The target was a stress-response A/B barrel domain-containing protein from Pseudomonadota.

Target sequence: MIQHLCLINFKSELDATTQQKVIDAYNKLPELIPGIKSFKCGMDLQLLEGNYHFGIVAEFENEEAFKAYSVHPAQAEVIFPVVGDLMAGYATAQFAL

Starting antibody Fv, numbered sequentially along each chain: VH: QVQLQESGPGLVKPSETLSLTCTVSGFSIKFNFWHWVRQAPGKGLEWLGVIAFDGMSLYNTPFTSRLTISVDTSKNQFSLKLSSVTAADTAVYYCARLVGRYFGHWGQGTLVTVSS VL: EIVLTQSPDFQSVTPKEKVTITCRASQSIGSYLHWYQQKPDQSPKLLIKHASTLESGIPSRFSGSGSGTDFTLTINSLEAEDAATYYCQQMYTALLTFGQGTKLEIK

Computed backbone of the complex, before any changes:
């Protein structure tokens, strides 16, 4: 089992409508990409200073499943059109359980 | 108009590394997925792997230990290296651009022969 | 790995006949199945995308159908220029696969 964390910063603060578009776009990935064991995402709650703005937690059976997710065409079909111009940067980590 | 062109040596000795470059013109290599496909003489199409512009790659299972695909966004190119080649690696090698979930653009292909 | 099995491997055909080629997937792939034509010494050419959508510039005698595991490429009123090898391809997962090919020859 591989846990994948992705943290995203946006160029500027997102209004509620745009926040929901980002959430909805990411939540389509489990329907479009086979091999995702679990998938959760959401806007940061700002409980600590310096937090990223958006988080994704996903689980994969193995490395190959994670790599297949990362290069899956749904990323370009669904995520890039919504998030590409909004994103300032991101950070990720993958670890075994 | 998008064009892909394979280049590299057409003859490679056994046990050496096959190295090819695909030059993309008429389209930026960024924000897309770039593929290598090969075809041995008289045989079917065999997918080798994919690379994204950020360097994340996925290889077909038989090739995971020998294959490296790389991208150079400054030159608008992506490349293939296949190590420890044998006669079984003799094939026409194609680069291809993914459009949605199918290949909308193909290079013309380049024959690589593995022979002493 | 999603295996695509084409049938037949080879068929000798007469012009103006209707030709049917099948592609069976080892698991459901929705409509993420595409068809290519390849003539000798040429790159593959896309014919049908998403099981049934004809690519621009392809003659209307070509059509595709199916979803899930069973897919069909049909050539209505075959022409001599349609002698070629035909491949199905899936990308339901990022591990892309091709069928083994179907070669059509003109009698």
């Amino acid at each position: 089992m591989i846990q994948h964390l992705c943290l995203i910063n946006f160029k500027s603060e997102l209004d509620a409508t745009t926040q929901q578009k980002v959430i909805d776009a990411y939540n389509k990935l489990p329907e479009l990409i086979p091999g995702i064991k679990s998938f959760k995402c959401g806007m940061d709650l700002q409980l600590l200073e310096g937090n990223y703005h958006f988080g994704i937690v996903a689980e994969f059976e193995n490395e190959e499943a994670f790599k297949a997710y990362s290069v899956h065409p749904a990323q370009a079909e669904v995520i890039f059109p919504v998030v590409g111009d909004l994103m300032a940067g991101y950070a990720t980590a993958q670890f075994a359980l | 108009q998008v064009q892909l062109q394979e280049s590299g040596p057409g003859l490679v000795k056994p046990s050496e590394t096959l190295s090819l470059t695909c030059t993309v013109s008429g389209f930026s290599i960024k924000f897309n997925f770039w593929h290598w496909v090969r075809q041995a003489p008289g045989k079917g199409l065999e997918w080798l792997g994919v690379i994204a512009f950020d360097g994340m790659s996925l290889y077909n299972t038989p090739f995971t230990s020998r294959l490296t695909i790389s991208v150079d966004t400054s030159k608008n190119q992506f490349s293939l290296k296949l190590s420890s080649v044998t006669a079984a690696d003799t094939a026409v090698y194609y680069c291809a651009r993914l459009v949605g979930r199918y290949f909308g653009h193909w290079g013309q292909g380049t024959l690589v022969t593995v022979s002493s | 790995e999603i295996v695509l099995t084409q049938s037949p491997d080879f068929q000798s055909v007469t012009p103006k006949e209707k030709v049917t080629i099948t592609c069976r997937a080892s698991q459901s792939i929705g409509s993420y199945l595409h068809w290519y034509q390849q003539k000798p010494d040429q790159s593959p050419k896309l014919l049908i995308k998403h099981a049934s959508t004809l690519e621009s510039g392809i003659p209307s005698r070509f059509s595709g159908s199916g979803s899930g595991t069973d897919f069909t490429l049909t050539i209505n009123s075959l022409e001599a220029e349609d002698a070629a090898t035909y491949y199905c391809q899936q990308m339901y997962t990022a591990l892309l696969t091709f069928g083994q090919g179907t070669k059509l020859e003109i009698k």

Nothing was tested at the bench; all structures and effects on binding are a model's predictions.

The first design, heavy L58H+R101H, was expected to be a far weaker binder than the starting antibody, which served as the template until outperformed. Heavy Leu58 in CDR-H2 had touched target Ala68 and Val71, while heavy Arg101 in CDR-H3 had lain against target Pro73 and formed a salt bridge with Glu77. Histidine is more polar than leucine and lacks arginine's reach and dependable charge. Either swap could have been responsible, and the complex could not be modelled reliably.

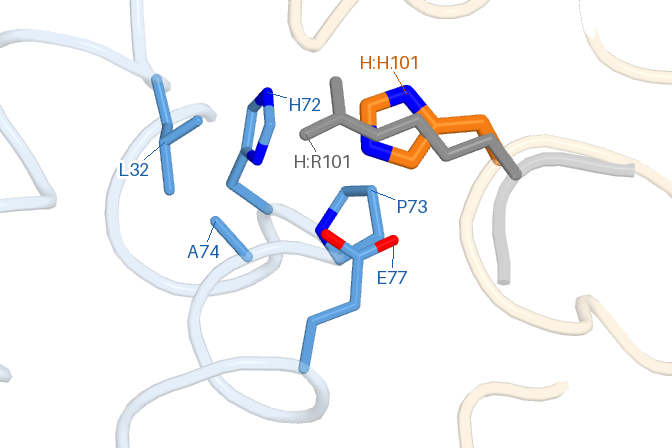
Heavy R101H on the template's pose, with the old side chain gray, the new one orange and target residues, including Pro73 and Glu77, blue. In every panel, a dashed line is a polar contact in that particular model; the text goes by what most predictions agree on, which may be fewer bonds.

Light L95E left predicted affinity about the same and was not kept. This CDR-L3 leucine had only grazed target Glu64, and the glutamate found no lasting partner. Elsewhere, heavy Phe31 gained contact with target Phe80 and Gly84, while heavy Leu58 lost target Ala68.

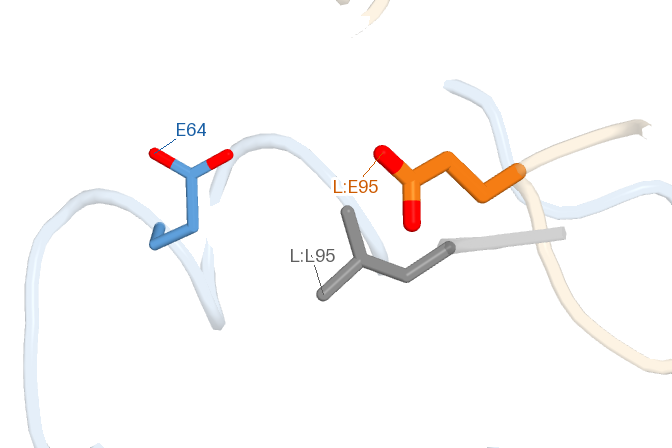
Light L95E beside target Glu64.

Light Y32K+Y92W underperformed in silico. Light Tyr32 in CDR-L1 had made no consistent contact, whereas light Tyr92 in CDR-L3 had touched target Pro34 and made a backbone hydrogen bond to His72. The bulkier ring or the added charge may have been at fault, but no dependable pose emerged.

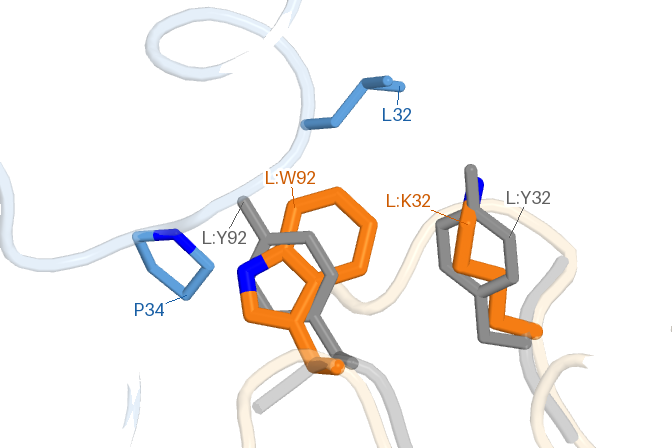
Light Y32K+Y92W on the template's pose, near target Leu32 and Pro34.

With heavy M56F, predicted affinity was much lower. The CDR-H2 methionine had fitted against target Phe66, Ser70 and Val71, and the new design's placement was uncertain. A rigid ring probably could not fit where the flexible side chain had.

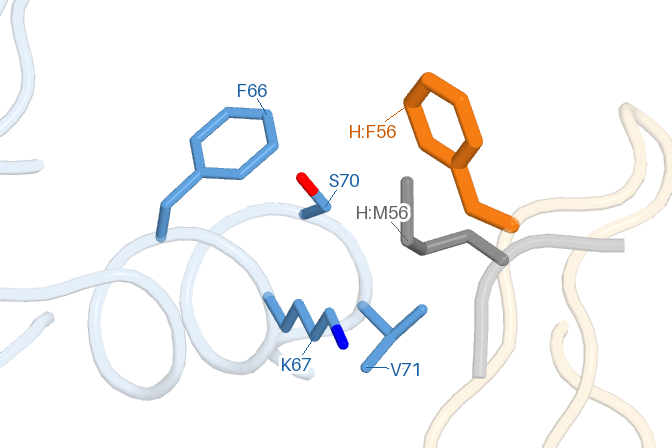
Heavy M56F with target Phe66, Lys67, Ser70 and Val71.

Heavy V50Y underperformed badly in silico. The small CDR-H2 valine had rested on target Val71; with tyrosine, no binding mode was assigned with confidence, suggesting too little room for an aromatic ring.

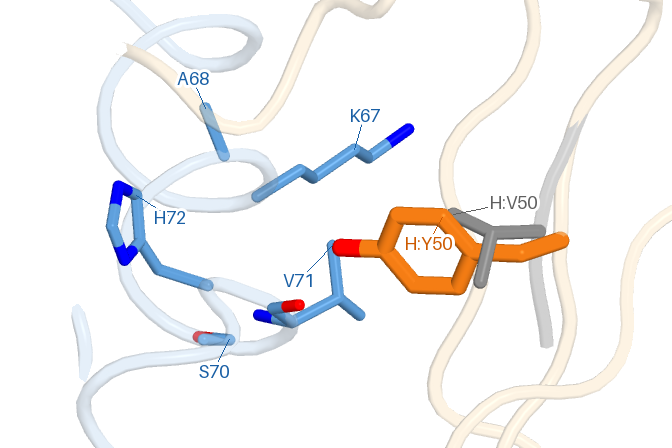
Heavy V50Y on the template's pose, with target Val71 and its neighbors.

Heavy R101S + light T93S was expected to be a much weaker binder. Serine could not reproduce the salt bridge from heavy Arg101 to target Glu77, whereas light Thr93 in CDR-L3 had only brushed target Pro34 and His72. The arginine's loss seemed the likelier cause, although this design gave no reliable structure and did not separate the swaps.

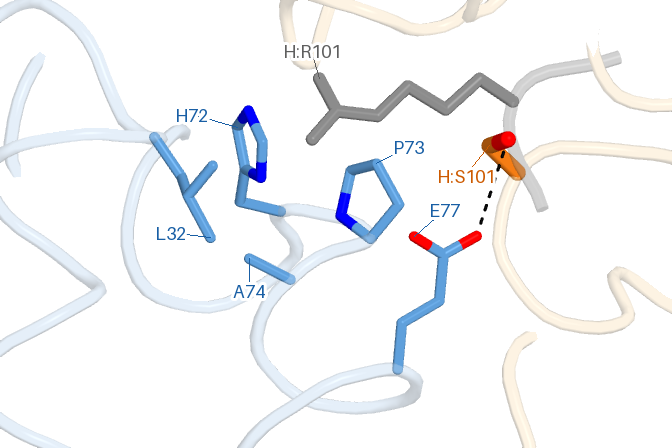
Heavy R101S with target residues including Pro73 and Glu77.

Heavy F33L+M56V outperformed the template by a wide margin in silico and replaced it. In CDR-H1, heavy Leu33 kept the phenylalanine's contacts with target Val71 and Ala76 and traded His72 for Phe80. Heavy Val56 retained the methionine's partners and added target Lys67. Heavy Phe31 also reached target Phe80, Gly84 and Met87, though heavy Leu58 lost target Ala68. Smaller hydrophobic side chains may have let the loops settle against this largely helical surface, but neither swap could be credited alone.

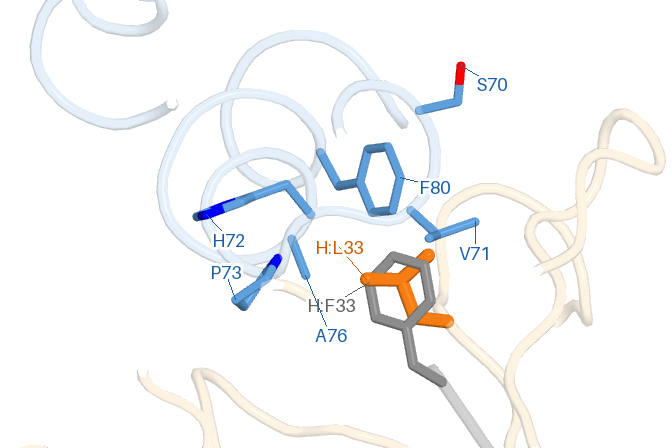
Heavy F33L with target residues including Val71, His72, Ala76 and Phe80.

Predicted affinity was higher with light T93S alone, and the swap joined the template. Serine, like threonine, merely skimmed target His72 and Pro73. However, two contacts with target His72 seen in the starting antibody were regained: the backbone hydrogen bond from light Tyr92 and packing by light Ala94. Removing a methyl group may have eased the loop's fit.

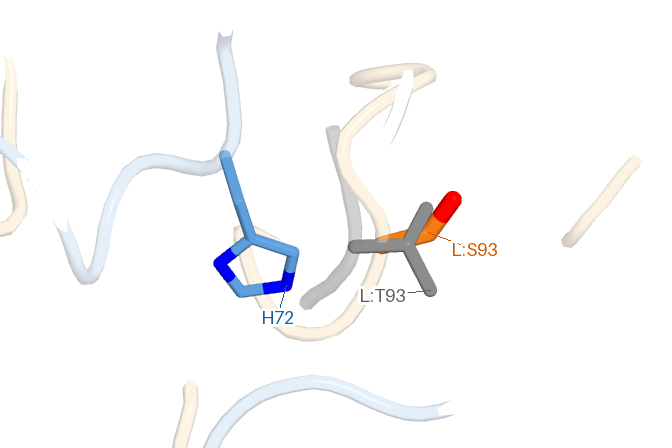
Light T93S beside target His72.

Light Y92L gave a design expected to be a weaker binder. The backbone hydrogen bond to target His72 gave way to a glancing contact. Because leucine has the same backbone atoms, the tyrosine ring presumably helped by positioning the loop.

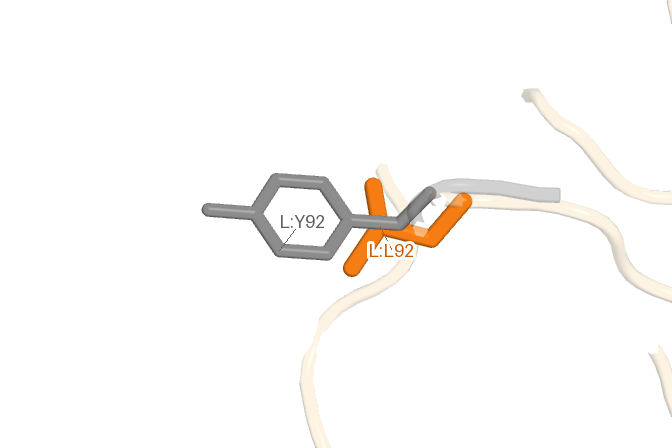
Light Y92L, with no target residue close enough to be drawn.

Heavy S57D performed on a par with the template in silico and was not adopted. The CDR-H2 serine had scarcely met target Lys67 and Val71, while aspartate formed a salt bridge with Lys67. The cost of drawing both charges out of water may have offset their attraction.

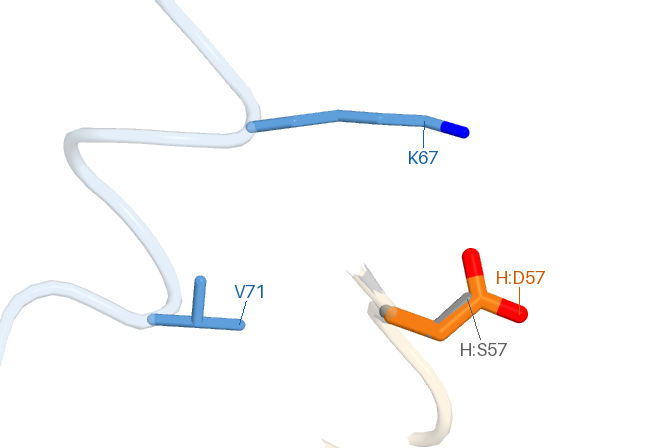
Heavy S57D near target Lys67 and Val71.

Heavy R101S, now on its own, sharply lowered predicted affinity. Serine still touched target Pro73 but lost both the packing and the salt bridge with Glu77. Heavy Val56 also parted from target Val71, and light Ala94 from target His72. The long, positively charged arginine thus appeared to steady the wider interface.

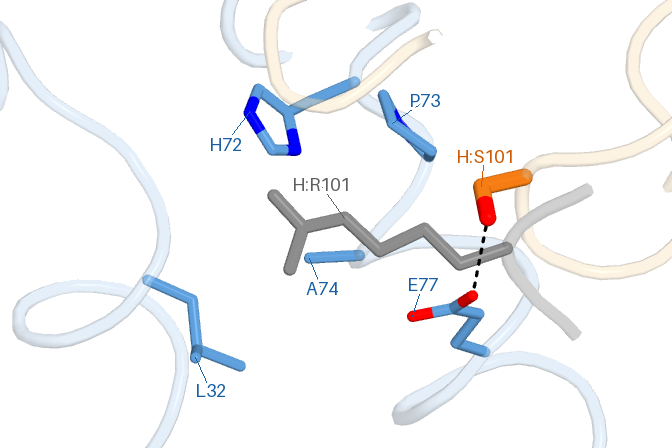
Heavy R101S with target Leu32, His72, Pro73, Ala74 and Glu77.

Light M91A was expected to make a stronger binder and was carried into the template. Alanine preserved this CDR-L3 position's contact with target Pro73, and heavy Arg101 gained one with target Ala74. Trimming the methionine plausibly gave the arginine room to lie closer.

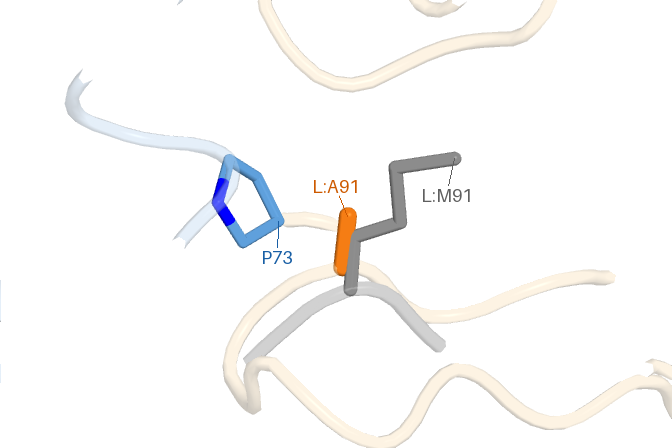
Light M91A beside target Pro73.

For heavy V50A, predicted affinity was essentially unchanged, and the template kept valine. Alanine still reached target Val71. Heavy Phe53 picked up target Phe80 as heavy Val56 lost target Val71, changes that may have balanced out.

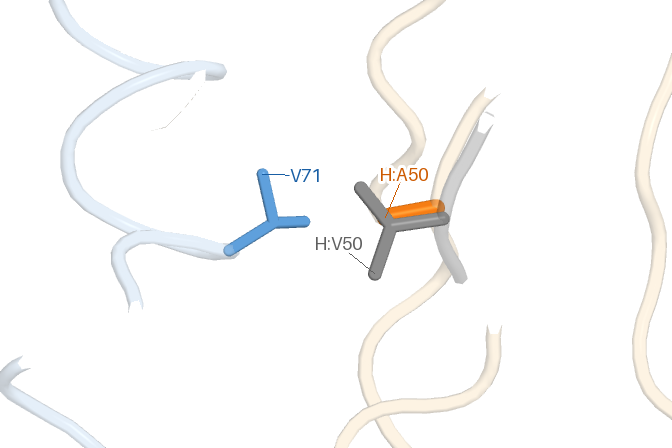
Heavy V50A beside target Val71.

Heavy F31L+V56W greatly underperformed in silico. Heavy Phe31 in CDR-H1 had covered target Gly84 and Met87, and heavy Val56 had sat against target Lys67, Ser70 and Val71. The design could not be placed with confidence. Crowding by tryptophan would agree with the heavy M56F result, though a contribution from the leucine could not be excluded.

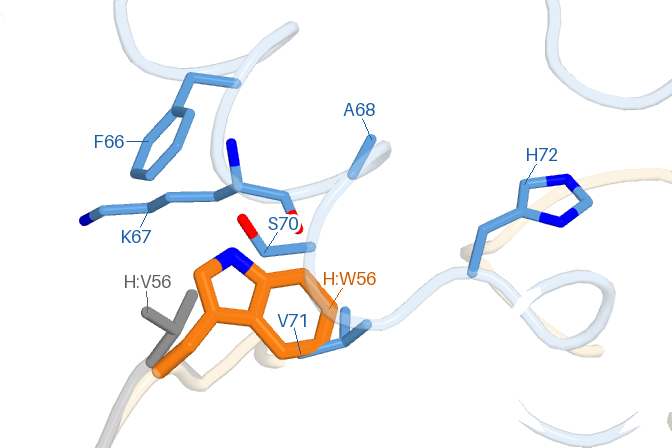
Heavy V56W on the template's pose, with target residues including Lys67, Ser70 and Val71.

Predicted affinity was far lower with heavy V50L. Leucine maintained the contact with target Val71, but heavy Leu33 lost target Ala76, and both heavy Leu58 and light Ala94 lost target Ala68. One extra carbon seemed enough to wedge the surfaces apart, consistent with the tolerance of alanine and the penalty for tyrosine.

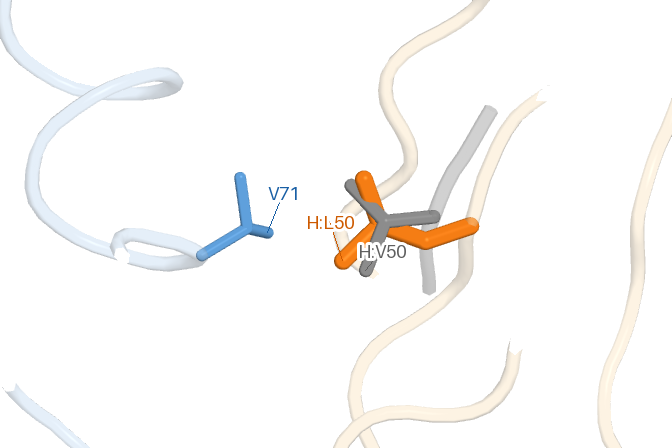
Heavy V50L beside target Val71.

Heavy F31N roughly matched the template in silico and was not retained. Asparagine stayed against target Gly84 and hydrogen-bonded to its backbone but gave up Met87, while heavy Leu33 lost target Ala76. The polar bond may have compensated for the lost hydrophobic contact.

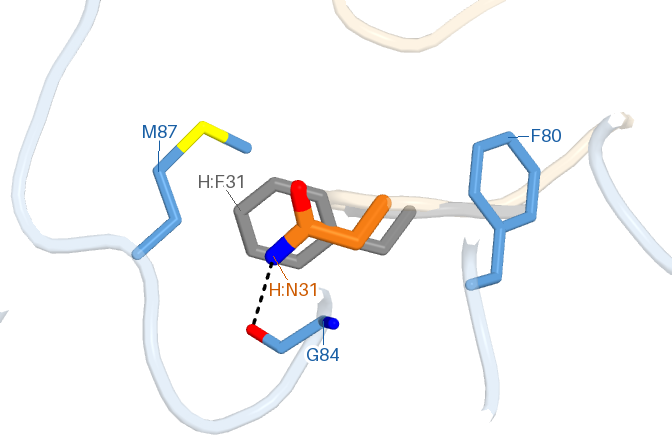
Heavy F31N with target Phe80, Gly84 and Met87.

The best design overall carried heavy F33L+M56V and light M91A+T93S. It was expected to be a far stronger binder than the starting antibody, and its interface was modelled with confidence.

Final sequence: VH: QVQLQESGPGLVKPSETLSLTCTVSGFSIKFNLWHWVRQAPGKGLEWLGVIAFDGVSLYNTPFTSRLTISVDTSKNQFSLKLSSVTAADTAVYYCARLVGRYFGHWGQGTLVTVSS VL: EIVLTQSPDFQSVTPKEKVTITCRASQSIGSYLHWYQQKPDQSPKLLIKHASTLESGIPSRFSGSGSGTDFTLTINSLEAEDAATYYCQQAYSALLTFGQGTKLEIK

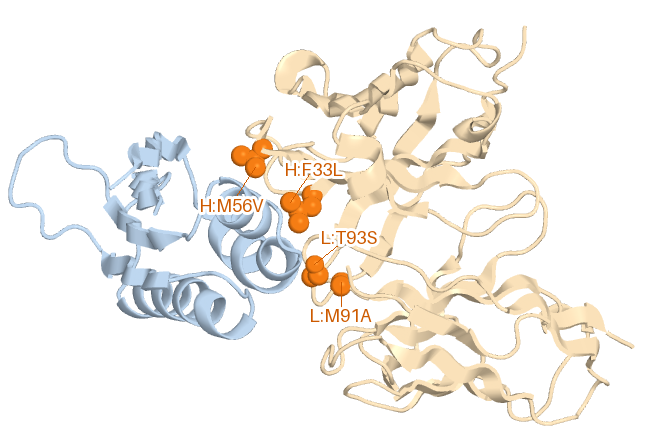
The final complex, with the target pale blue, the binder pale orange and the side chains of heavy F33L+M56V and light M91A+T93S as orange spheres.

The predictions favored compact hydrophobic side chains around target Val71: leucine at heavy 33 paired with valine at heavy 56, and valine or alanine at heavy 50, alongside the retained heavy Leu58. They strongly favored arginine at heavy 101, lying over target Pro73 and Ala74 and pairing with Glu77. In CDR-L3, they preferred small residues at light 91 and 93 flanking Tyr92, which joined light Ala94 in engaging target His72. Heavy 31 accepted either phenylalanine or asparagine against target Gly84. Heavy Phe53 and Asp54 met target Tyr90, and heavy Leu98 met target Pro73, but these positions were never varied.

Added negative charge at heavy 57 or light 95 brought no predicted benefit. The changes to avoid, by these predictions, were side chains larger than valine at heavy 50, aromatic rings at heavy 56, leucine in place of light Tyr92, and loss of heavy Arg101.